# Editing a nanobody against a Chryseobacterium tetratricopeptide repeat protein

The target was a tetratricopeptide repeat protein from Chryseobacterium.

Target sequence: MNNITKRLENIKKLQAKRWENEEENWDEISELLINELDEILLIESENTVALINLGAIYSDLGENEKAMYCLKQALNLGSEDKNLYINLAIVMVGLGMHAEEYHEYLEIAEDKEEDPLTFKAYFDPQSH

Starting nanobody, numbered sequentially along its chain: QWQLVESGGGLVQAGGSLRLSCTASGFTFSKMVMGWYRQTAGNEREWVAFIIGELFTDYADSVKGRFTISRDNAKNTVYLQMNSLKPEDTAVYYCAAKKSELKRGGHWGQGTPVTVSS

The predicted pose of the binder on its target:
Amino acid sequence: MNNITKRLENIKKLQAKRWENEEENWDEISELLINELDEILLIESENTVALINLGAIYSDLGENEKAMYCLKQALNLGSEDKNLYINLAIVMVGLGMHAEEYHEYLEIAEDKEEDPLTFKAYFDPQSH
Amino acid sequence: QWQLVESGGGLVQAGGSLRLSCTASGFTFSKMVMGWYRQTAGNEREWVAFIIGELFTDYADSVKGRFTISRDNAKNTVYLQMNSLKPEDTAVYYCAAKKSELKRGGHWGQGTPVTVSS
């Protein structure tokens, strides 16, 4: 049994629950997810699933430069996960980049499959 | 103040169609990632569809082929065309956006309820 794979499965389940509650749970769960992904990367520094998901979490927090760093590492390591390319585009929008800069990634994404353990960066709800 | 307002929900029979709208107000429109989510009673809010720029759309498997997301930048509006509706599509539908300056989102809005009867 791959212990890292089990941890990544639990991370994905916890990510899905993060959006159930608005305030304290969202922040606390986000921090827990980051800590778990960092620990996985200490064990397997080239784990592209962990990098992609960490990038998604940073994107959700509005830390777009940290998100870009994680996603670029996964890209340089040769990941072909659909969520990598989608998350790159989402982060590039968050950085205010032009469509020409992320368009190619979206074209690539159309021909790729999702890794079952990765997830998309989330959209922020409206402010009230 | 920035605001997203959902509309277009209602009661419809199974097999019917509805078009939801999400209009942004209070700003100079910019290219954003826009998406739709839905929530049934007692369940987590689930992603339905998103649009990135003008070119890229993606959908949850449960709605693929039946729902279409589109945008009209001149009207600052995103649409969700829902065809071949099923009772399982009954939910409150919410829109959301990714913006460069938004840190963590505020509260979800009221949403627009959709009821699909048998």
């Amino acid at each position: 049994m791959n212990n890292i794979t089990k941890r990544l499965e639990n991370i994905k389940k916890l990510q899905a629950k993060r959006w159930e509650n608005e305030e304290e749970n969202w922040d606390e769960i986000s921090e827990l997810l980051i800590n778990e992904l960092d620990e996985i990367l200490l064990i397997e520094s080239e784990n592209t699933v962990a990098l992609i998901n960490l990038g998604a979490i940073y994107s959700d927090l509005g830390e777009n430069e940290k998100a870009m760093y994680c996603l670029k590492q996964a890209l340089n390591l040769g990941s072909e996960d659909k969520n990598l390319y989608i998350n790159l585009a989402i982060v590039m929008v968050g950085l205010g980049m032009h469509a020409e800069e992320y368009h190619e990634y979206l074209e690539i994404a159309e021909d790729k499959e999702e890794d079952p353990l990765t997830f998309k960066a989330y959209f922020d709800p409206q402010s009230h | 103040q920035w605001q997203l307002v959902e509309s277009g929900g209602g009661l419809v029979q199974a097999g019917g169609s509805l078009r939801l709208s999400c209009t942004a107000s209070g700003f100079t429109f910019s290219k954003m990632v826009m998406g739709w989510y839905r929530q049934t009673a007692g369940n987590e809010r689930e992603w339905v569809a998103f649009i990135i720029g003008e070119l890229f759309t993606d959908y949850a498997d449960s709605v693929k082929g039946r729902f279409t997301i589109s945008r009209d930048n001149a009207k600052n509006t995103v649409y969700l065309q829902m065809n071949s509706l099923k009772p399982e599509d009954t939910a409150v539908y919410y829109c959301a956006a990714k913006k460069s300056e938004l840190k963590r989102g505020g509260h979800w809005g009221q949403g627009t309820p959709v009821t699909v009867s048998s």

Every structure and every change in binding came from computation rather than measurement.

## The CDR3 loop

Round 1 made the edit K103->R, and the binder's predicted hold on the target was neither tighter nor looser. The lysine had only grazed target D60, L61, G62 and D124; arginine kept the positive charge and grazed D124 alone. The starting design remained the best so far.

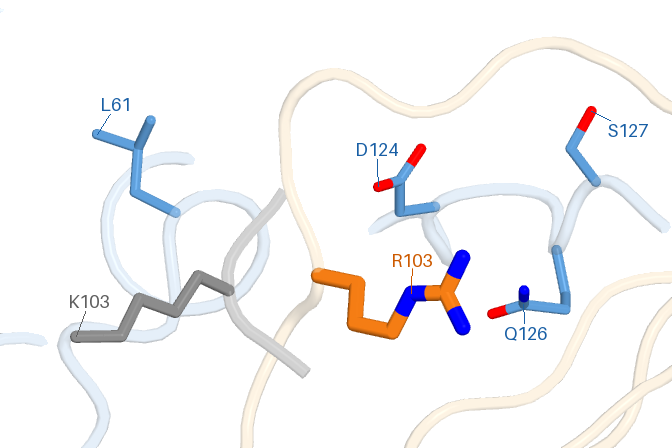
K103->R near target L61, D124 and Q126, with the old side chain gray, the new one orange and target residues blue. These views use one predicted model apiece and draw its polar contacts as dashes; a bond that most other predictions lack is treated as absent in the text.

Round 2 tested mutant G106->A; predicted binding was diminished. The glycine had lain lightly against target P125, Q126 and H128. The variant could not be placed reliably, so crowding by the added methyl group was only a possible explanation.

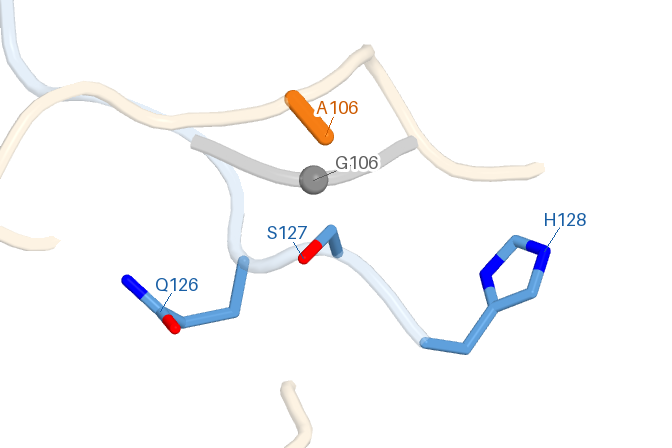
G106->A beside target Q126, S127 and H128.

With L102->I in round 3, the modelled association seemed to hold. Leucine had rested against target D124, whereas its isomer rested against target G62, apparently an even exchange. The edit was not kept.

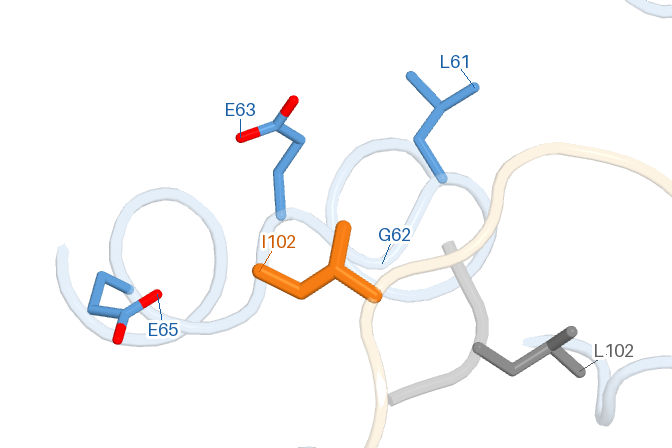
L102->I near target L61, G62 and E63, with the old binder laid onto the new pose.

## CDR2 and CDR3

Put simply, F50->R/S100->N in round 4 was predicted to make the binder stick far less tightly. F50 in CDR2 had nestled against target I86, K120 and F123, and S100 in CDR3 against target G94. No reliable pose emerged. A charge in that largely nonpolar patch was plausibly costly, but this round alone could not separate the edits.

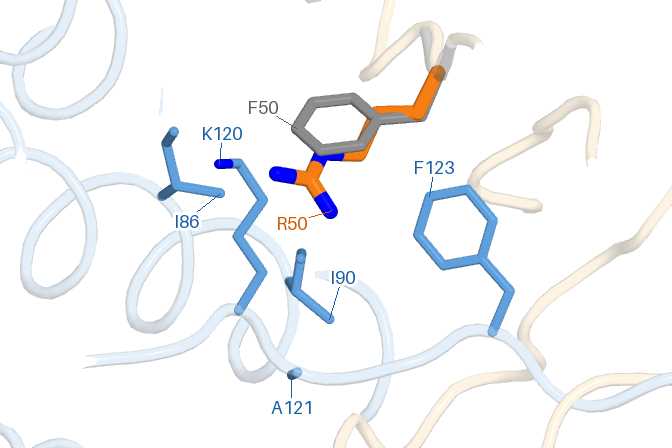
F50->R among target I86, K120 and F123, with the variant laid onto the earlier design's pose.

Round 5 introduced F56->R/G105->R, and the predicted hold was looser. The F56 ring had covered target I86, L106, A109 and E110, while G105 had just reached target D124. Losing the ring or enlarging the glycine could each have hurt, but there was no dependable pose to check.

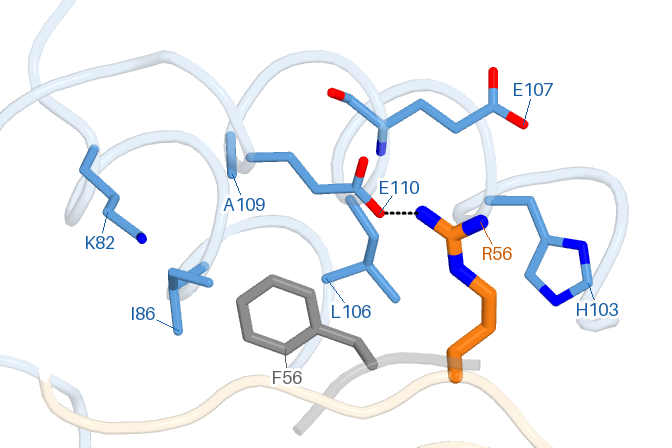
F56->R near target I86, L106, A109 and E110.

Round 6 tested mutant S100->N alone; predicted binding was preserved. Asparagine lay against target G94 as serine had. Elsewhere, binder Q1 gained a hydrogen bond to the target backbone, Y37 lost one, and R104 no longer leaned on target W26. This neutral result pointed to F50->R as the likely cause of the large loss in round 4. The starting design stayed in place.

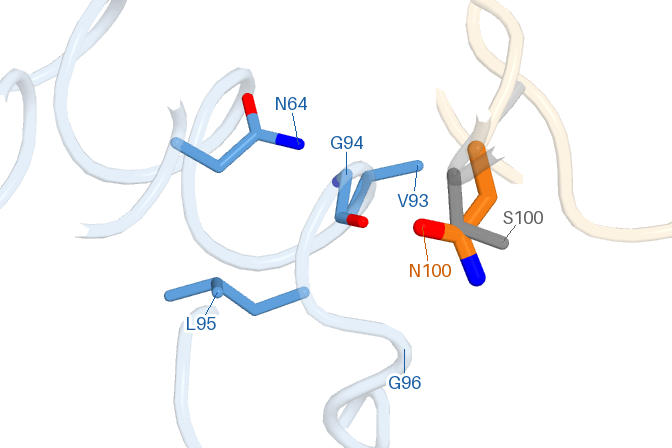
S100->N beside target V93, G94, L95 and G96.

With D58->E/K99->S in round 7, the modelled association seemed to improve, giving a new best design so far. The longer glutamate kept the salt bridge to target K82 and, in this model, avoided the like charge of target E114. K99 had made no steady contact, while serine brushed target V93 and G94. The pose also shifted, bringing binder K98 against target F123 and breaking backbone hydrogen bonds from binder L4 and A97. Reduced repulsion may have helped, but neither edit was tested alone. Both were carried forward.

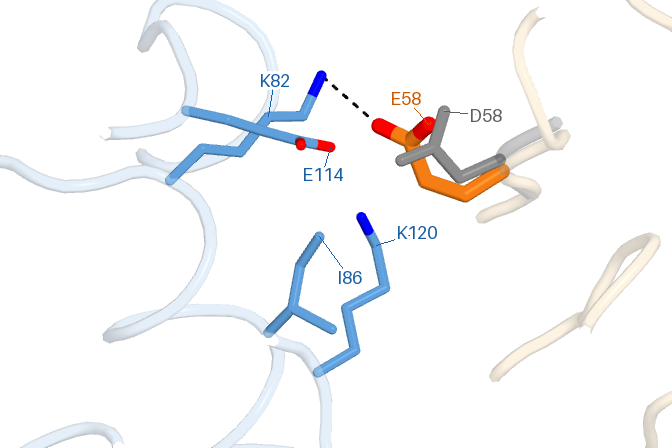
D58->E among target K82, I86, E114 and K120.

In round 8, S99->D/S100->G was predicted to make this new binder stick less tightly. Aspartate brushed target V93 and G94 just as serine had, and G100 formed a backbone hydrogen bond with target V93. These contacts did not explain the loss; the added charge or a more flexible loop might have outweighed the new bond.

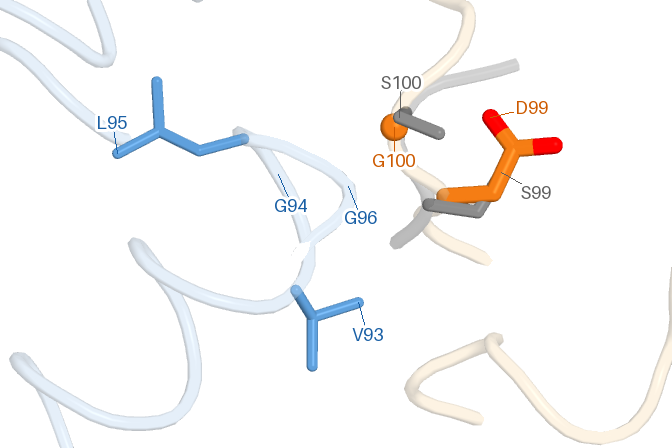
S99->D/S100->G beside target V93, G94, L95 and G96.

Round 9 made the edits I52->M/S100->L, and the predicted hold was far looser. Methionine kept isoleucine's contacts with target Y102 and L106 and added A89 and I90, while L100 settled against target G96. However, the pose shifted, and binder F56 lost target I86 and A109. The new side chains may have gained local contacts by displacing a well-seated ring, though neither could be blamed individually.

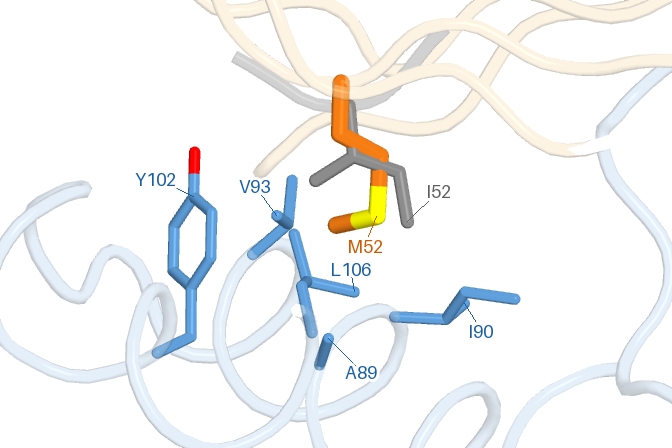
I52->M among target A89, I90, Y102 and L106.

## CDR1 and its neighboring loops

Round 10 tested mutant K31->E; predicted binding was enhanced. The CDR1 lysine had only skimmed target V93 and H98. Glutamate lay against target H98 and formed hydrogen bonds with target Y102 and the backbone of A99. A carboxylate accepts hydrogen bonds where lysine's amino group donates them, which probably suited this site. Binder V33 and Y37 also gained contacts with target I90 and W19, respectively. The edit joined the best design so far.

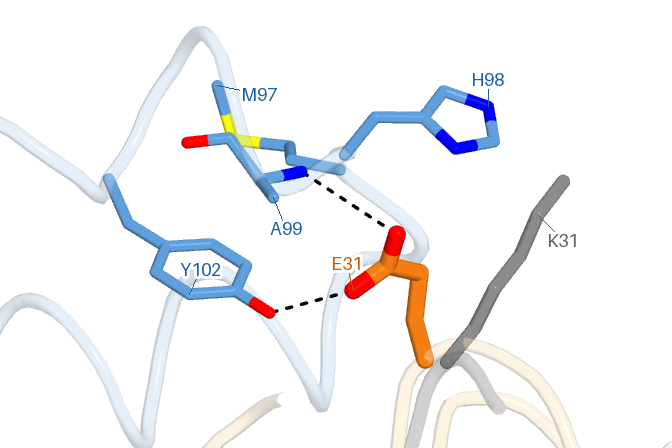
K31->E near target M97, H98, A99 and Y102.

With K103->D in round 11, the modelled association seemed to deteriorate. The CDR3 lysine had lightly touched target S59, G62, N64 and G94. Aspartate made no lasting contact, and binder Y37 lost target W19. Because arginine had been tolerated here, a reasonable inference was that negative charge suited this acidic region of the target poorly.

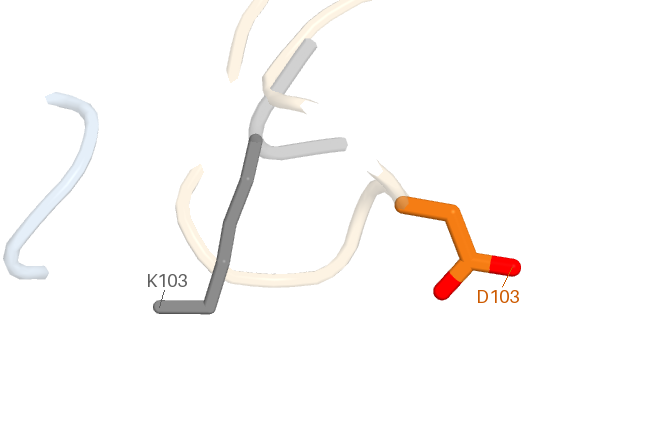
K103->D, with the old binder laid onto the new pose and no target residue close enough to draw.

Put simply, V33->L in round 12 made the binder stick less tightly in the prediction. Valine had fitted against target I90, V93 and F123, whereas leucine lost V93. Both side chains are hydrophobic, so the compact shape of valine probably made the difference.

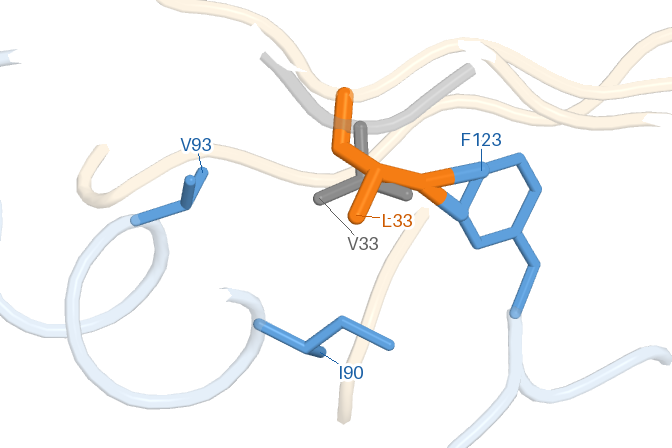
V33->L against target I90, V93 and F123.

Round 13 introduced F56->D/H107->S, and the predicted hold was looser. Aspartate formed a hydrogen bond with target H103 and still touched L106, but gave up the ring's contacts with I86, A109 and E110. Serine lost the packing and hydrogen bond that histidine had made with target P125, and binder Y37 and R45 lost contacts with target W19. As in round 5, the result suggested that position 56 favored a nonpolar ring, but a second edit again clouded the comparison.

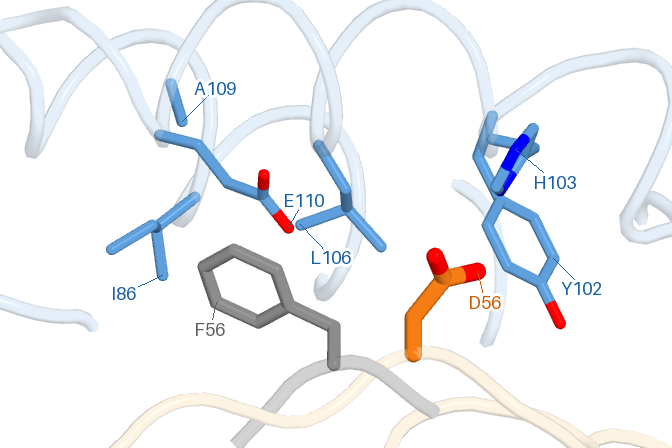
F56->D near target I86, H103, L106 and A109.

Round 14 tested mutant G35->N/A97->D; predicted binding was greatly diminished. Both small residues had sat just within reach of target F123. Larger polar groups may have crowded that ring or disturbed the nanobody's own fold, but the variant's placement was too uncertain to tell.

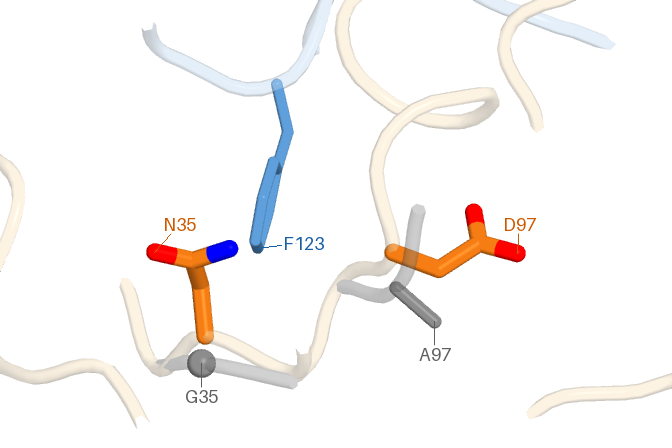
G35->N/A97->D near target F123, with the variant laid onto the earlier design's pose.

With M32->A in round 15, the modelled association seemed to improve, and the edit was kept. Both residues only grazed target V93, so the effect was probably indirect, perhaps a resettling of CDR1. Binder E31 gained a hydrogen bond to target H98 and binder I52 reached target A89, while binder V33 and R45 lost their packing against target I90 and P125, respectively.

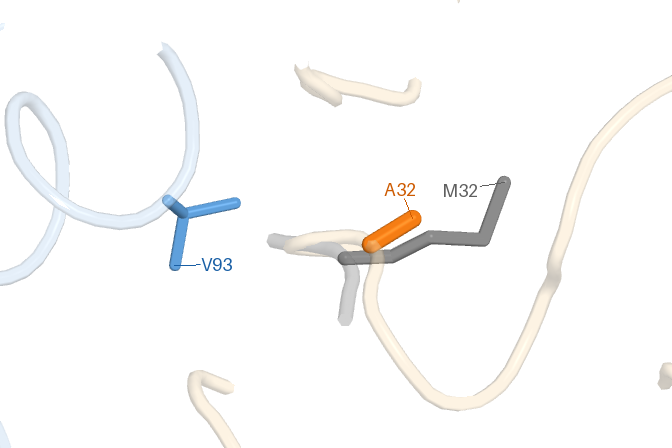
M32->A beside target V93.

## The whole interface

The best design overall carried K31->E/M32->A/D58->E/K99->S, and its predicted binding ranked far above that of the start.

Final sequence: QWQLVESGGGLVQAGGSLRLSCTASGFTFSEAVMGWYRQTAGNEREWVAFIIGELFTEYADSVKGRFTISRDNAKNTVYLQMNSLKPEDTAVYYCAAKSSELKRGGHWGQGTPVTVSS

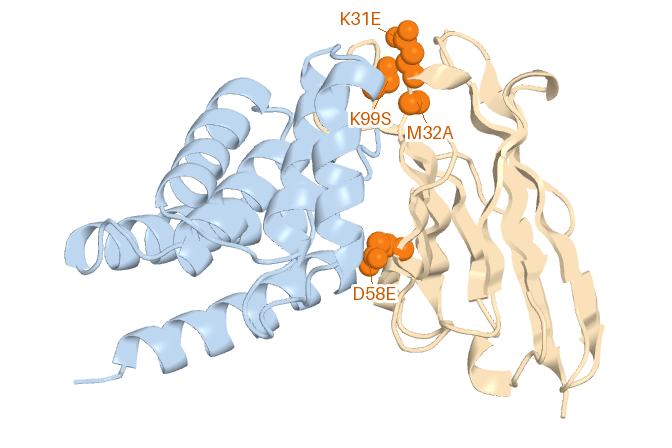
The final complex, with the target pale blue, the binder pale orange and side chains that differ from the start as orange spheres.

The predictions favored a closely fitted hydrophobic center. Aromatic F50 and F56 and aliphatic I52 together covered target I86, A89, I90, Y102 and L106, while compact V33 met target V93 and F123. The binder's framework extended this surface, with Y37 on target W19 and F123, W47 on target K120 and Y122, and W108 on target W19 and P125.

Around that center, they favored matched polar groups. Binder E31 bonded to target H98, and binder E58 formed salt bridges with target K82 and K120, although target E114 was again close in the final model. Binder K98 bonded to target S59 and N64, and binder R104 paired with target D27 and D124. Alanine was preferred to methionine at binder position 32, and serine at 99 accompanied a gain.

The predictions disfavored leucine at binder position 33, aspartate at 103 and alanine at 106. Paired edits also argued, less directly, against charges at 50 and 56, larger polar residues at 35 and 97, aspartate at 99 with glycine at 100, and methionine at 52 with leucine at 100.